# Reviewing changes to a minibinder for a Priestia IDEAL domain-containing protein

The target is an IDEAL domain-containing protein from Priestia, possibly a single domain of it.

Target sequence: MKLFEGNLKVGDWVKGKSRDGELIYGYIKTINPSKKAALINVVKSDDEKMVGTTIGMMDEKIEKLPLQKTAHEEQILSLIDLALLTKDEAWFIELTAELKRLQDKKQG

Starting binder sequence: NVLLNYIKDLHKNIKSLAKEMKSSGGKFDEEKMSTIESYFNNQVFIAQELMSQYRSITDPKEKKEALKILKKARKYIRSSRSILKALKSAQ

Modelled complex:
Amino acid sequence: MKLFEGNLKVGDWVKGKSRDGELIYGYIKTINPSKKAALINVVKSDDEKMVGTTIGMMDEKIEKLPLQKTAHEEQILSLIDLALLTKDEAWFIELTAELKRLQDKKQG
Amino acid sequence: NVLLNYIKDLHKNIKSLAKEMKSSGGKFDEEKMSTIESYFNNQVFIAQELMSQYRSITDPKEKKEALKILKKARKYIRSSRSILKALKSAQ
Repeated sequence: MKLFEGNLKVGDWVKGKSRDGELIYGYIKTINPSKKAALINVVKSDDEKMVGTTIGMMDEKIEKLPLQKTAHEEQILSLIDLALLTKDEAWFIELTAELKRLQDKKQG
Repeated sequence: NVLLNYIKDLHKNIKSLAKEMKSSGGKFDEEKMSTIESYFNNQVFIAQELMSQYRSITDPKEKKEALKILKKARKYIRSSRSILKALKSAQ
């Protein structure tokens, strides 16, 4: 009996290991349910050559990463436009006090 | 830059999915919406990786080039954010 499709879906942020044992982090580009495998776009790795590649991995070897609790309002207005394009000032005063506590909890 | 290309490709995919949702007569498609949000979150995660690389650069000329990459990433992410906001308002 083949393994059931995992809890993985396209776009999930994941980690895994390359065939050479190098740690990789990235997101799922495509899923092949019949092969119980996914293609991963590698964003970060112990091997810099892996960054930017697309690798295949069996879903059982892929670990889904929990989403960071980046507050939603459009990922705090895209990390307040990269802390006002990187003059940073204490990461633009902690992303404008976490976009004023998610705009005062969306007005209650 | 390969990370910028990911951000660009994610932007393209967000646009495509948004168009598909519009073609369905505006019918809410929770799966497509969830995917768009995941793609947008990934753009932001990748931009944070670009920020990490930027912060580690000491050479002024290299840092200027990295800043240009961040500017392009910001542009794509702003466009994606605008699309996401519009879709949320329509729901």

All structures and outcomes here are computed predictions, not laboratory measurements.

## L84H

Leu84, on the binder's third helix, rests against target Glu74. With histidine in its place, the calculation shows no real preference, and the parent sequence stays. His84 finds no steady partner, and binder Lys85 and Lys88 also let go of Glu74, suggesting that these contacts contribute little.

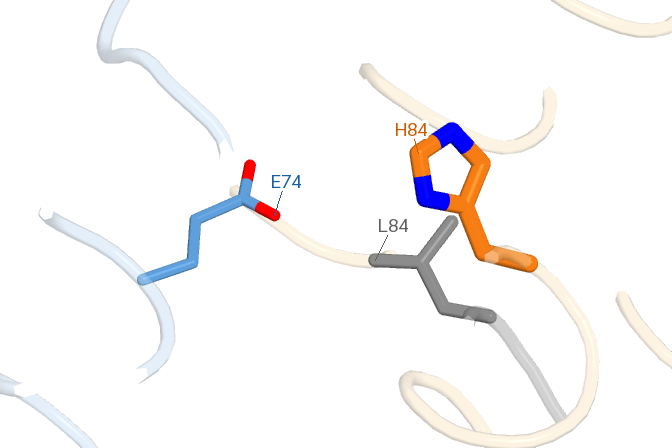
L84H beside target Glu74, with the old side chain in gray, the new one in orange and the target in blue. In every panel, a dashed line is a polar contact in that particular model; the description keeps to bonds found in a majority of the models.

## E49D and K85Y

Binder Glu49, on the second helix, lies against target Val43 and Lys44, while Lys85, on the third, touches target Glu74. The design is strongly disfavored by the calculation and is dropped. Asp49 forms a salt bridge with Lys44 but loses Val43, and Tyr85 makes no lasting contact. The shorter acid may sacrifice useful packing, though either change could be responsible.

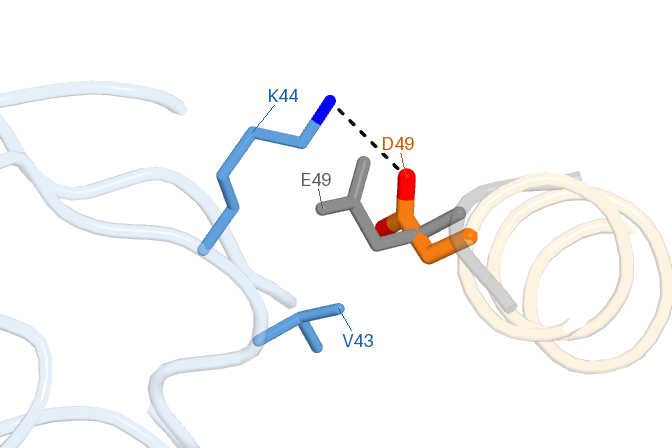
E49D with target Val43 and Lys44.

## V2M and L70F

Val2, on the binder's first helix, touches target Val51 and Gly52, and Leu70, on the third, meets target Leu82. This design comes out about level with the parent sequence, and neither change is kept. Met2 retains only Gly52, while Phe70 lies against target Asp81 and Leu85. The binder shifts, and its gained and lost contacts may cancel.

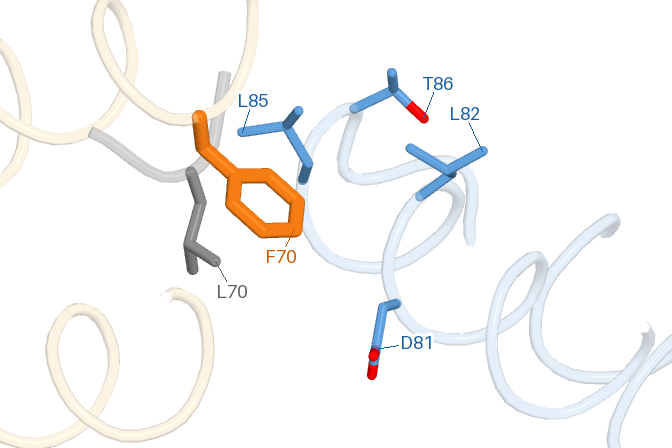
L70F among target Asp81, Leu82, Leu85 and Thr86.

## V2M and N42D

The same change at Val2 now accompanies one at second-helix Asn42, which hydrogen bonds to the backbone of target Gly11 and touches target Trp13 and Tyr27. The calculation strongly disfavors the pair, so the parent sequence stands. Met2 gains a backbone hydrogen bond to Tyr27, but Asp42 only grazes Gly11. A charge beside aromatic rings may be costly to strip of water, although N42D is not tested alone.

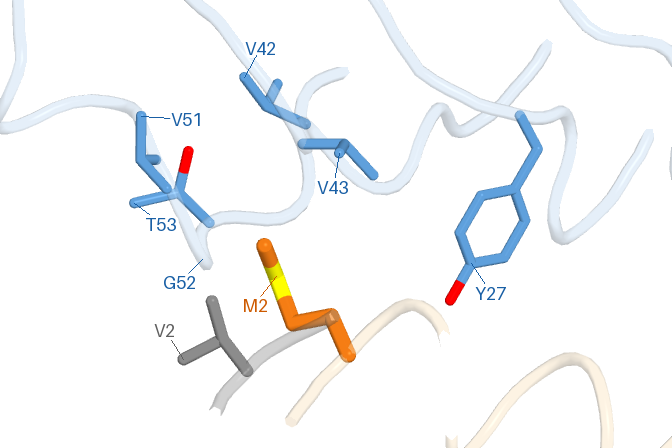
V2M near target Tyr27, Val51 and Gly52.

## N42A

Alanine removes the amide with which binder Asn42 engages target Gly11, beside Trp13 and Tyr27. This design is favored by the calculation and becomes the parent sequence. Ala42 touches only Tyr27, and the hydrogen bond is gone. A methyl group probably fits this close approach better than a polar side chain, and alanine also tends to stabilize helices.

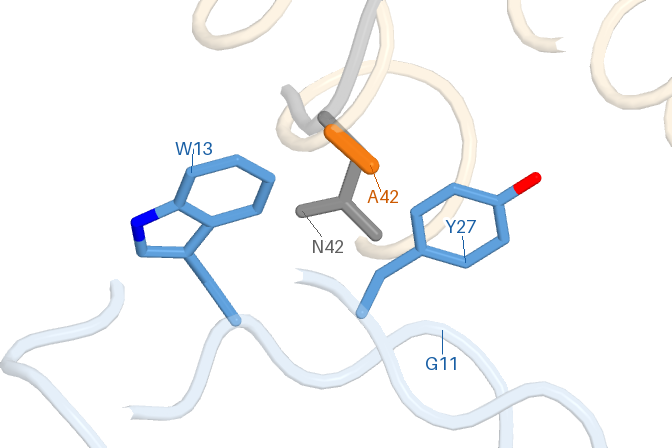
N42A facing target Gly11, Trp13 and Tyr27.

## V2I and R55Y

In the parent sequence, binder Val2 touches target Gly52, and second-helix Arg55 forms a salt bridge with target Asp88. The calculation favors the double change, and both are carried forward. Ile2 keeps Gly52, while Tyr55 settles against target Leu85. The binder repositions, bringing its Phe40 onto target Leu79 and its Gln48 into a hydrogen bond with target Ser78. Better seating along this leucine-rich target helix may explain the gain, but neither change can be credited separately.

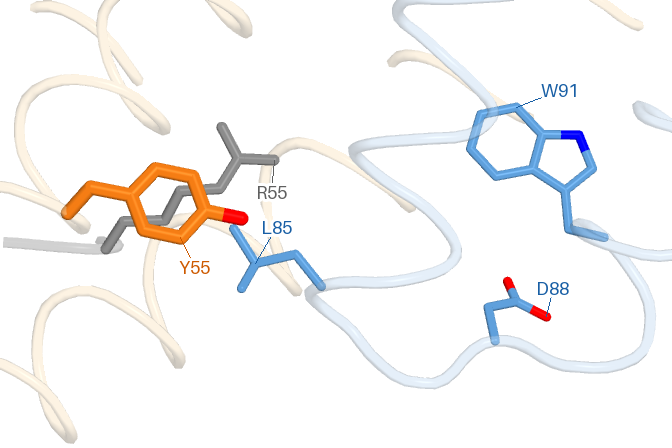
R55Y with target Leu85, Asp88 and Trp91.

## Q48E and Y55K

Two second-helix residues become charged: Gln48, which hydrogen bonds to target Ser78, and Tyr55, which covers target Leu85. The result is disfavored by the calculation and set aside. Glu48 pairs with target Lys69 and Lys55 with target Asp88, but the binder moves and its Met51 leaves target Asp81 and Leu85. The new salt bridges apparently do not repay the packing they displace.

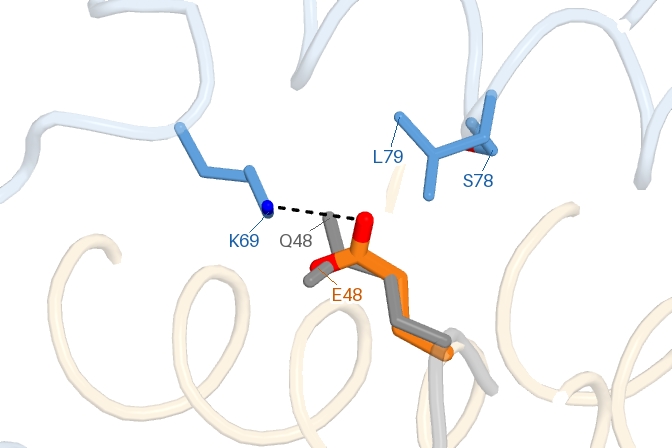
Q48E with target Lys69, Ser78 and Leu79.

## A42M

Binder Ala42, which touches target Tyr27, gives way to a long, flexible methionine. The calculation disfavors this by a wide margin, and alanine stays. Met42 reaches target Trp13 as well as Tyr27, but binder Ser38, a helical turn away, loses its contact with target Gly11 and its hydrogen bonds to target Lys9 and Asp12. The added bulk probably props the helix away from the target.

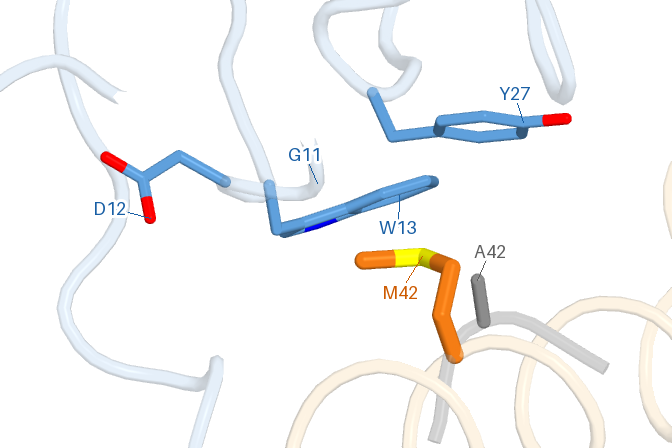
A42M with target Gly11, Asp12, Trp13 and Tyr27.

## L10F and A42F

Binder Leu10, on the first helix, and Ala42 both lean on target Tyr27, and both become phenylalanine. The design is heavily disfavored by the calculation and is not kept. Both rings touch Tyr27, and Phe42 adds target Gly11 and Trp13, yet binder Ser38 loses the same partners as before. Crowding seems likely, though this design cannot divide the cost between the rings.

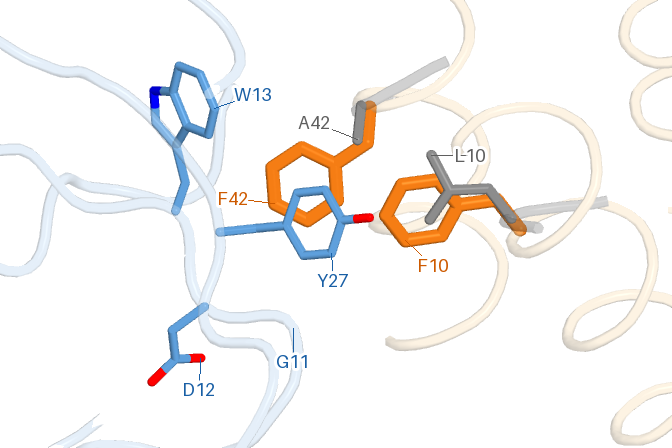
A42F and L10F around target Gly11, Asp12, Trp13 and Tyr27.

## R81L and K88R

On the binder's third helix, Arg81 now forms a salt bridge with target Glu94 and touches target Leu95, while Lys88 has no steady partner. Favored by the calculation, this design becomes the parent sequence. Leu81 meets target Ile76, and Arg88 hydrogen bonds to target His72. Binder Arg78 takes over the bridge to Glu94, and binder Ile77 gains target Leu79. The pair may help by adding nonpolar packing while a neighbor preserves the charge pairing.

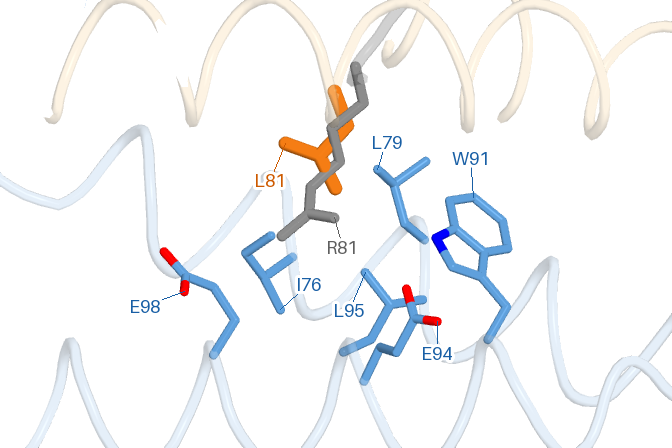
R81L among target Ile76, Leu79, Glu94 and Leu95.

## Y6F

Binder Tyr6, on the first helix, lies against target Tyr27, Asn41, Val43 and Gly52, and hydrogen bonds to the Gly52 backbone. Removing its hydroxyl makes little difference to the calculation, and tyrosine is retained. Phe6 loses the hydrogen bond and Val43 but keeps the other packing, so the ring probably supplies most of this position's value.

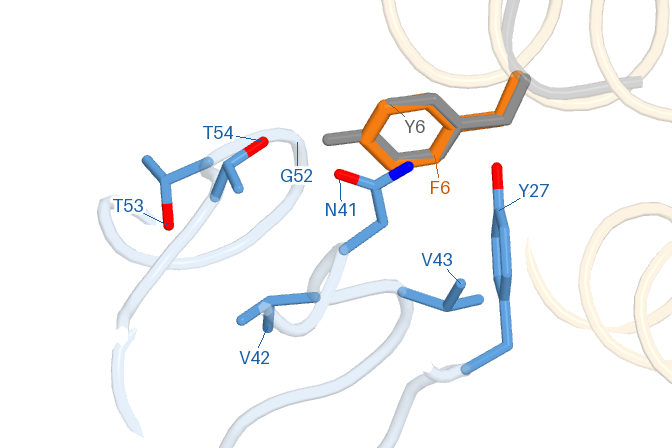
Y6F with target Tyr27, Asn41, Val43 and Gly52.

## R88L

Binder Arg88, which rests on target His72 and hydrogen bonds to it, becomes leucine. The design is neither favored nor disfavored, leaving the parent sequence in place. Leu88 has no steady contact, and binder Leu81 slips off target Ile76. Neither interaction seems essential, which hints that the earlier gain from R81L and K88R arises elsewhere.

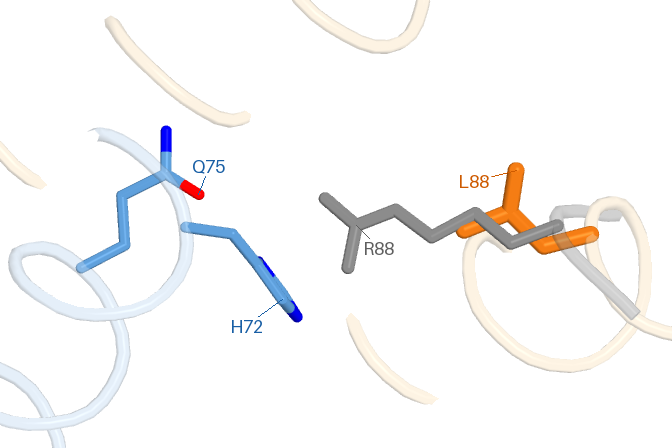
R88L near target His72 and Gln75.

## L10F

This time phenylalanine replaces binder Leu10, next to target Tyr27, as the only change. It is strongly disfavored by the calculation and discarded. Phe10 keeps Tyr27 and reaches target Gly11, but binder Ala42 loses Tyr27 and binder Ser38 loses Gly11. The larger ring appears to displace its second-helix neighbors, even with alanine at position 42.

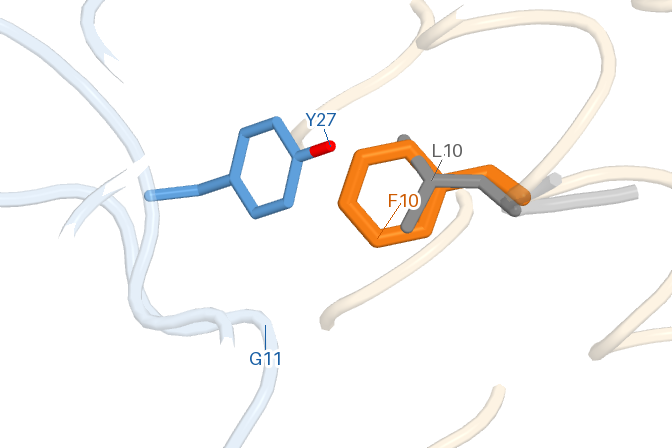
L10F with target Gly11 and Tyr27.

## N41H and A42W

Binder Asn41 touches target Leu67 and hydrogen bonds to target Gln75, while the adjacent Ala42 sits on target Tyr27. The calculation sharply disfavors this design, and neither change is kept. His41 only brushes target Gln68 and Gln75. Trp42 hydrogen bonds to the backbone of target Gly11 and contacts target Asp12, Trp13 and Tyr27, but binder Ser38 loses its bonds to target Lys9 and Asp12, bonding to Gly11 instead. This again fits crowding at position 42, though losing Asn41 may contribute.

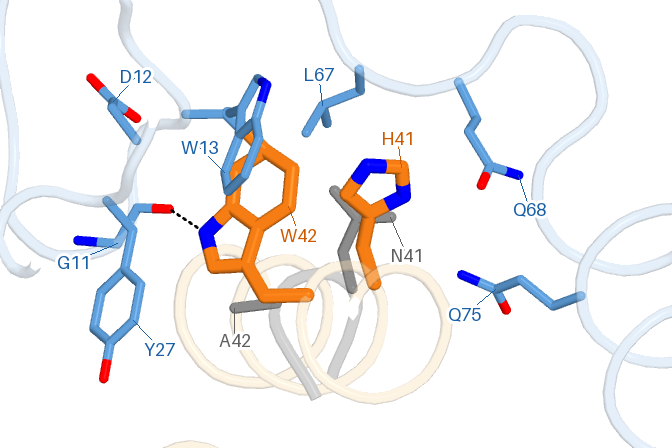
A42W and N41H with target Gly11, Trp13, Tyr27, Leu67 and Gln75.

## F45H and R74K

Second-helix Phe45 lies against target Trp13. Third-helix Arg74 touches target Leu82 and Trp91, hydrogen bonds to target Thr86 and forms a salt bridge with target Asp88. The calculation is essentially indifferent to the two changes, so the parent sequence remains. His45 still meets Trp13, and Lys74 keeps the packing and salt bridge without the Thr86 hydrogen bonds. Both replacements may preserve enough of the original chemistry.

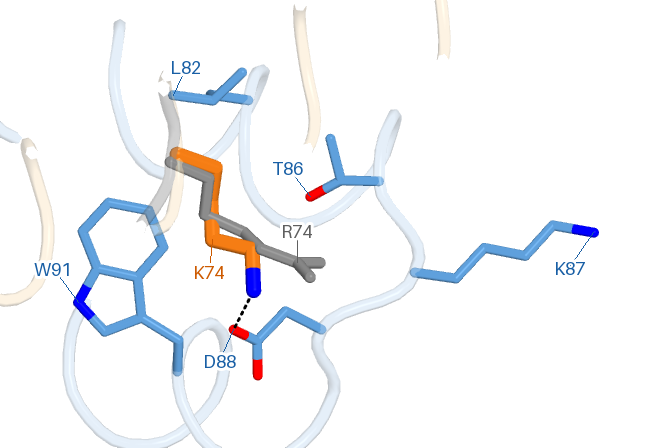
R74K with target Leu82, Thr86, Asp88 and Trp91.

## R74S

Serine removes the charge and most of the length with which binder Arg74 reaches target Leu82, Thr86, Asp88 and Trp91. The computed outcome is about the same, and arginine stays. Ser74 touches only Leu82 and Trp91. The lost salt bridge and hydrogen bonds seem to offer little net benefit, perhaps because water can satisfy the same groups.

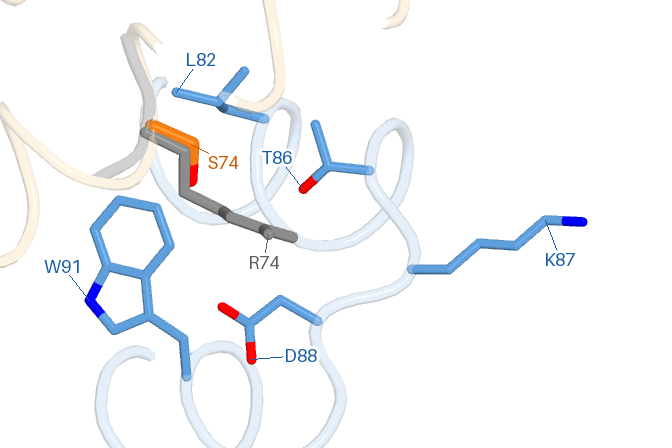
R74S beside target Leu82, Thr86, Asp88 and Trp91.

## V2I, N42A, R55Y, R81L and K88R together

The best design carries these five changes. It is strongly favored by the calculation over the starting sequence, and its interface is predicted with confidence.

Final binder sequence: NILLNYIKDLHKNIKSLAKEMKSSGGKFDEEKMSTIESYFNAQVFIAQELMSQYYSITDPKEKKEALKILKKARKYIRSSLSILKALRSAQ

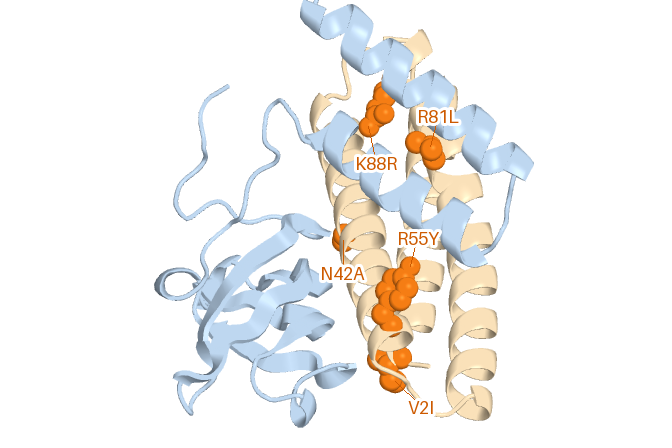
The whole final complex, with the target in pale blue, the binder in pale orange and side chains that differ from the start as orange spheres.

## What the predictions favor for this target

The predictions are most sensitive around target Gly11, Trp13 and Tyr27. They favor a small, uncharged alanine at binder position 42 and leucine over phenylalanine at position 10, apparently letting binder Ser38 stay against target Lys9, Gly11 and Asp12. Nearby, tyrosine or phenylalanine serves at binder position 6. Binder Glu49 is worth keeping against target Val43 and Lys44, although that evidence comes from a double change.

Along the target helix bearing Leu79, Leu82 and Leu85, the favored designs place uncharged side chains at the changed sites: binder Gln48 for hydrogen bonding, and Tyr55 and Leu81 for packing. These preferences also rest on paired changes. Binder positions 74, 84 and 88 tolerate the replacements tried.

The predictions argue against bulk at binder positions 10 and 42, probably against negative charge at 42, and against trading packing for salt bridges. A side chain that gains contacts can still weaken predicted binding when its neighbors lose theirs.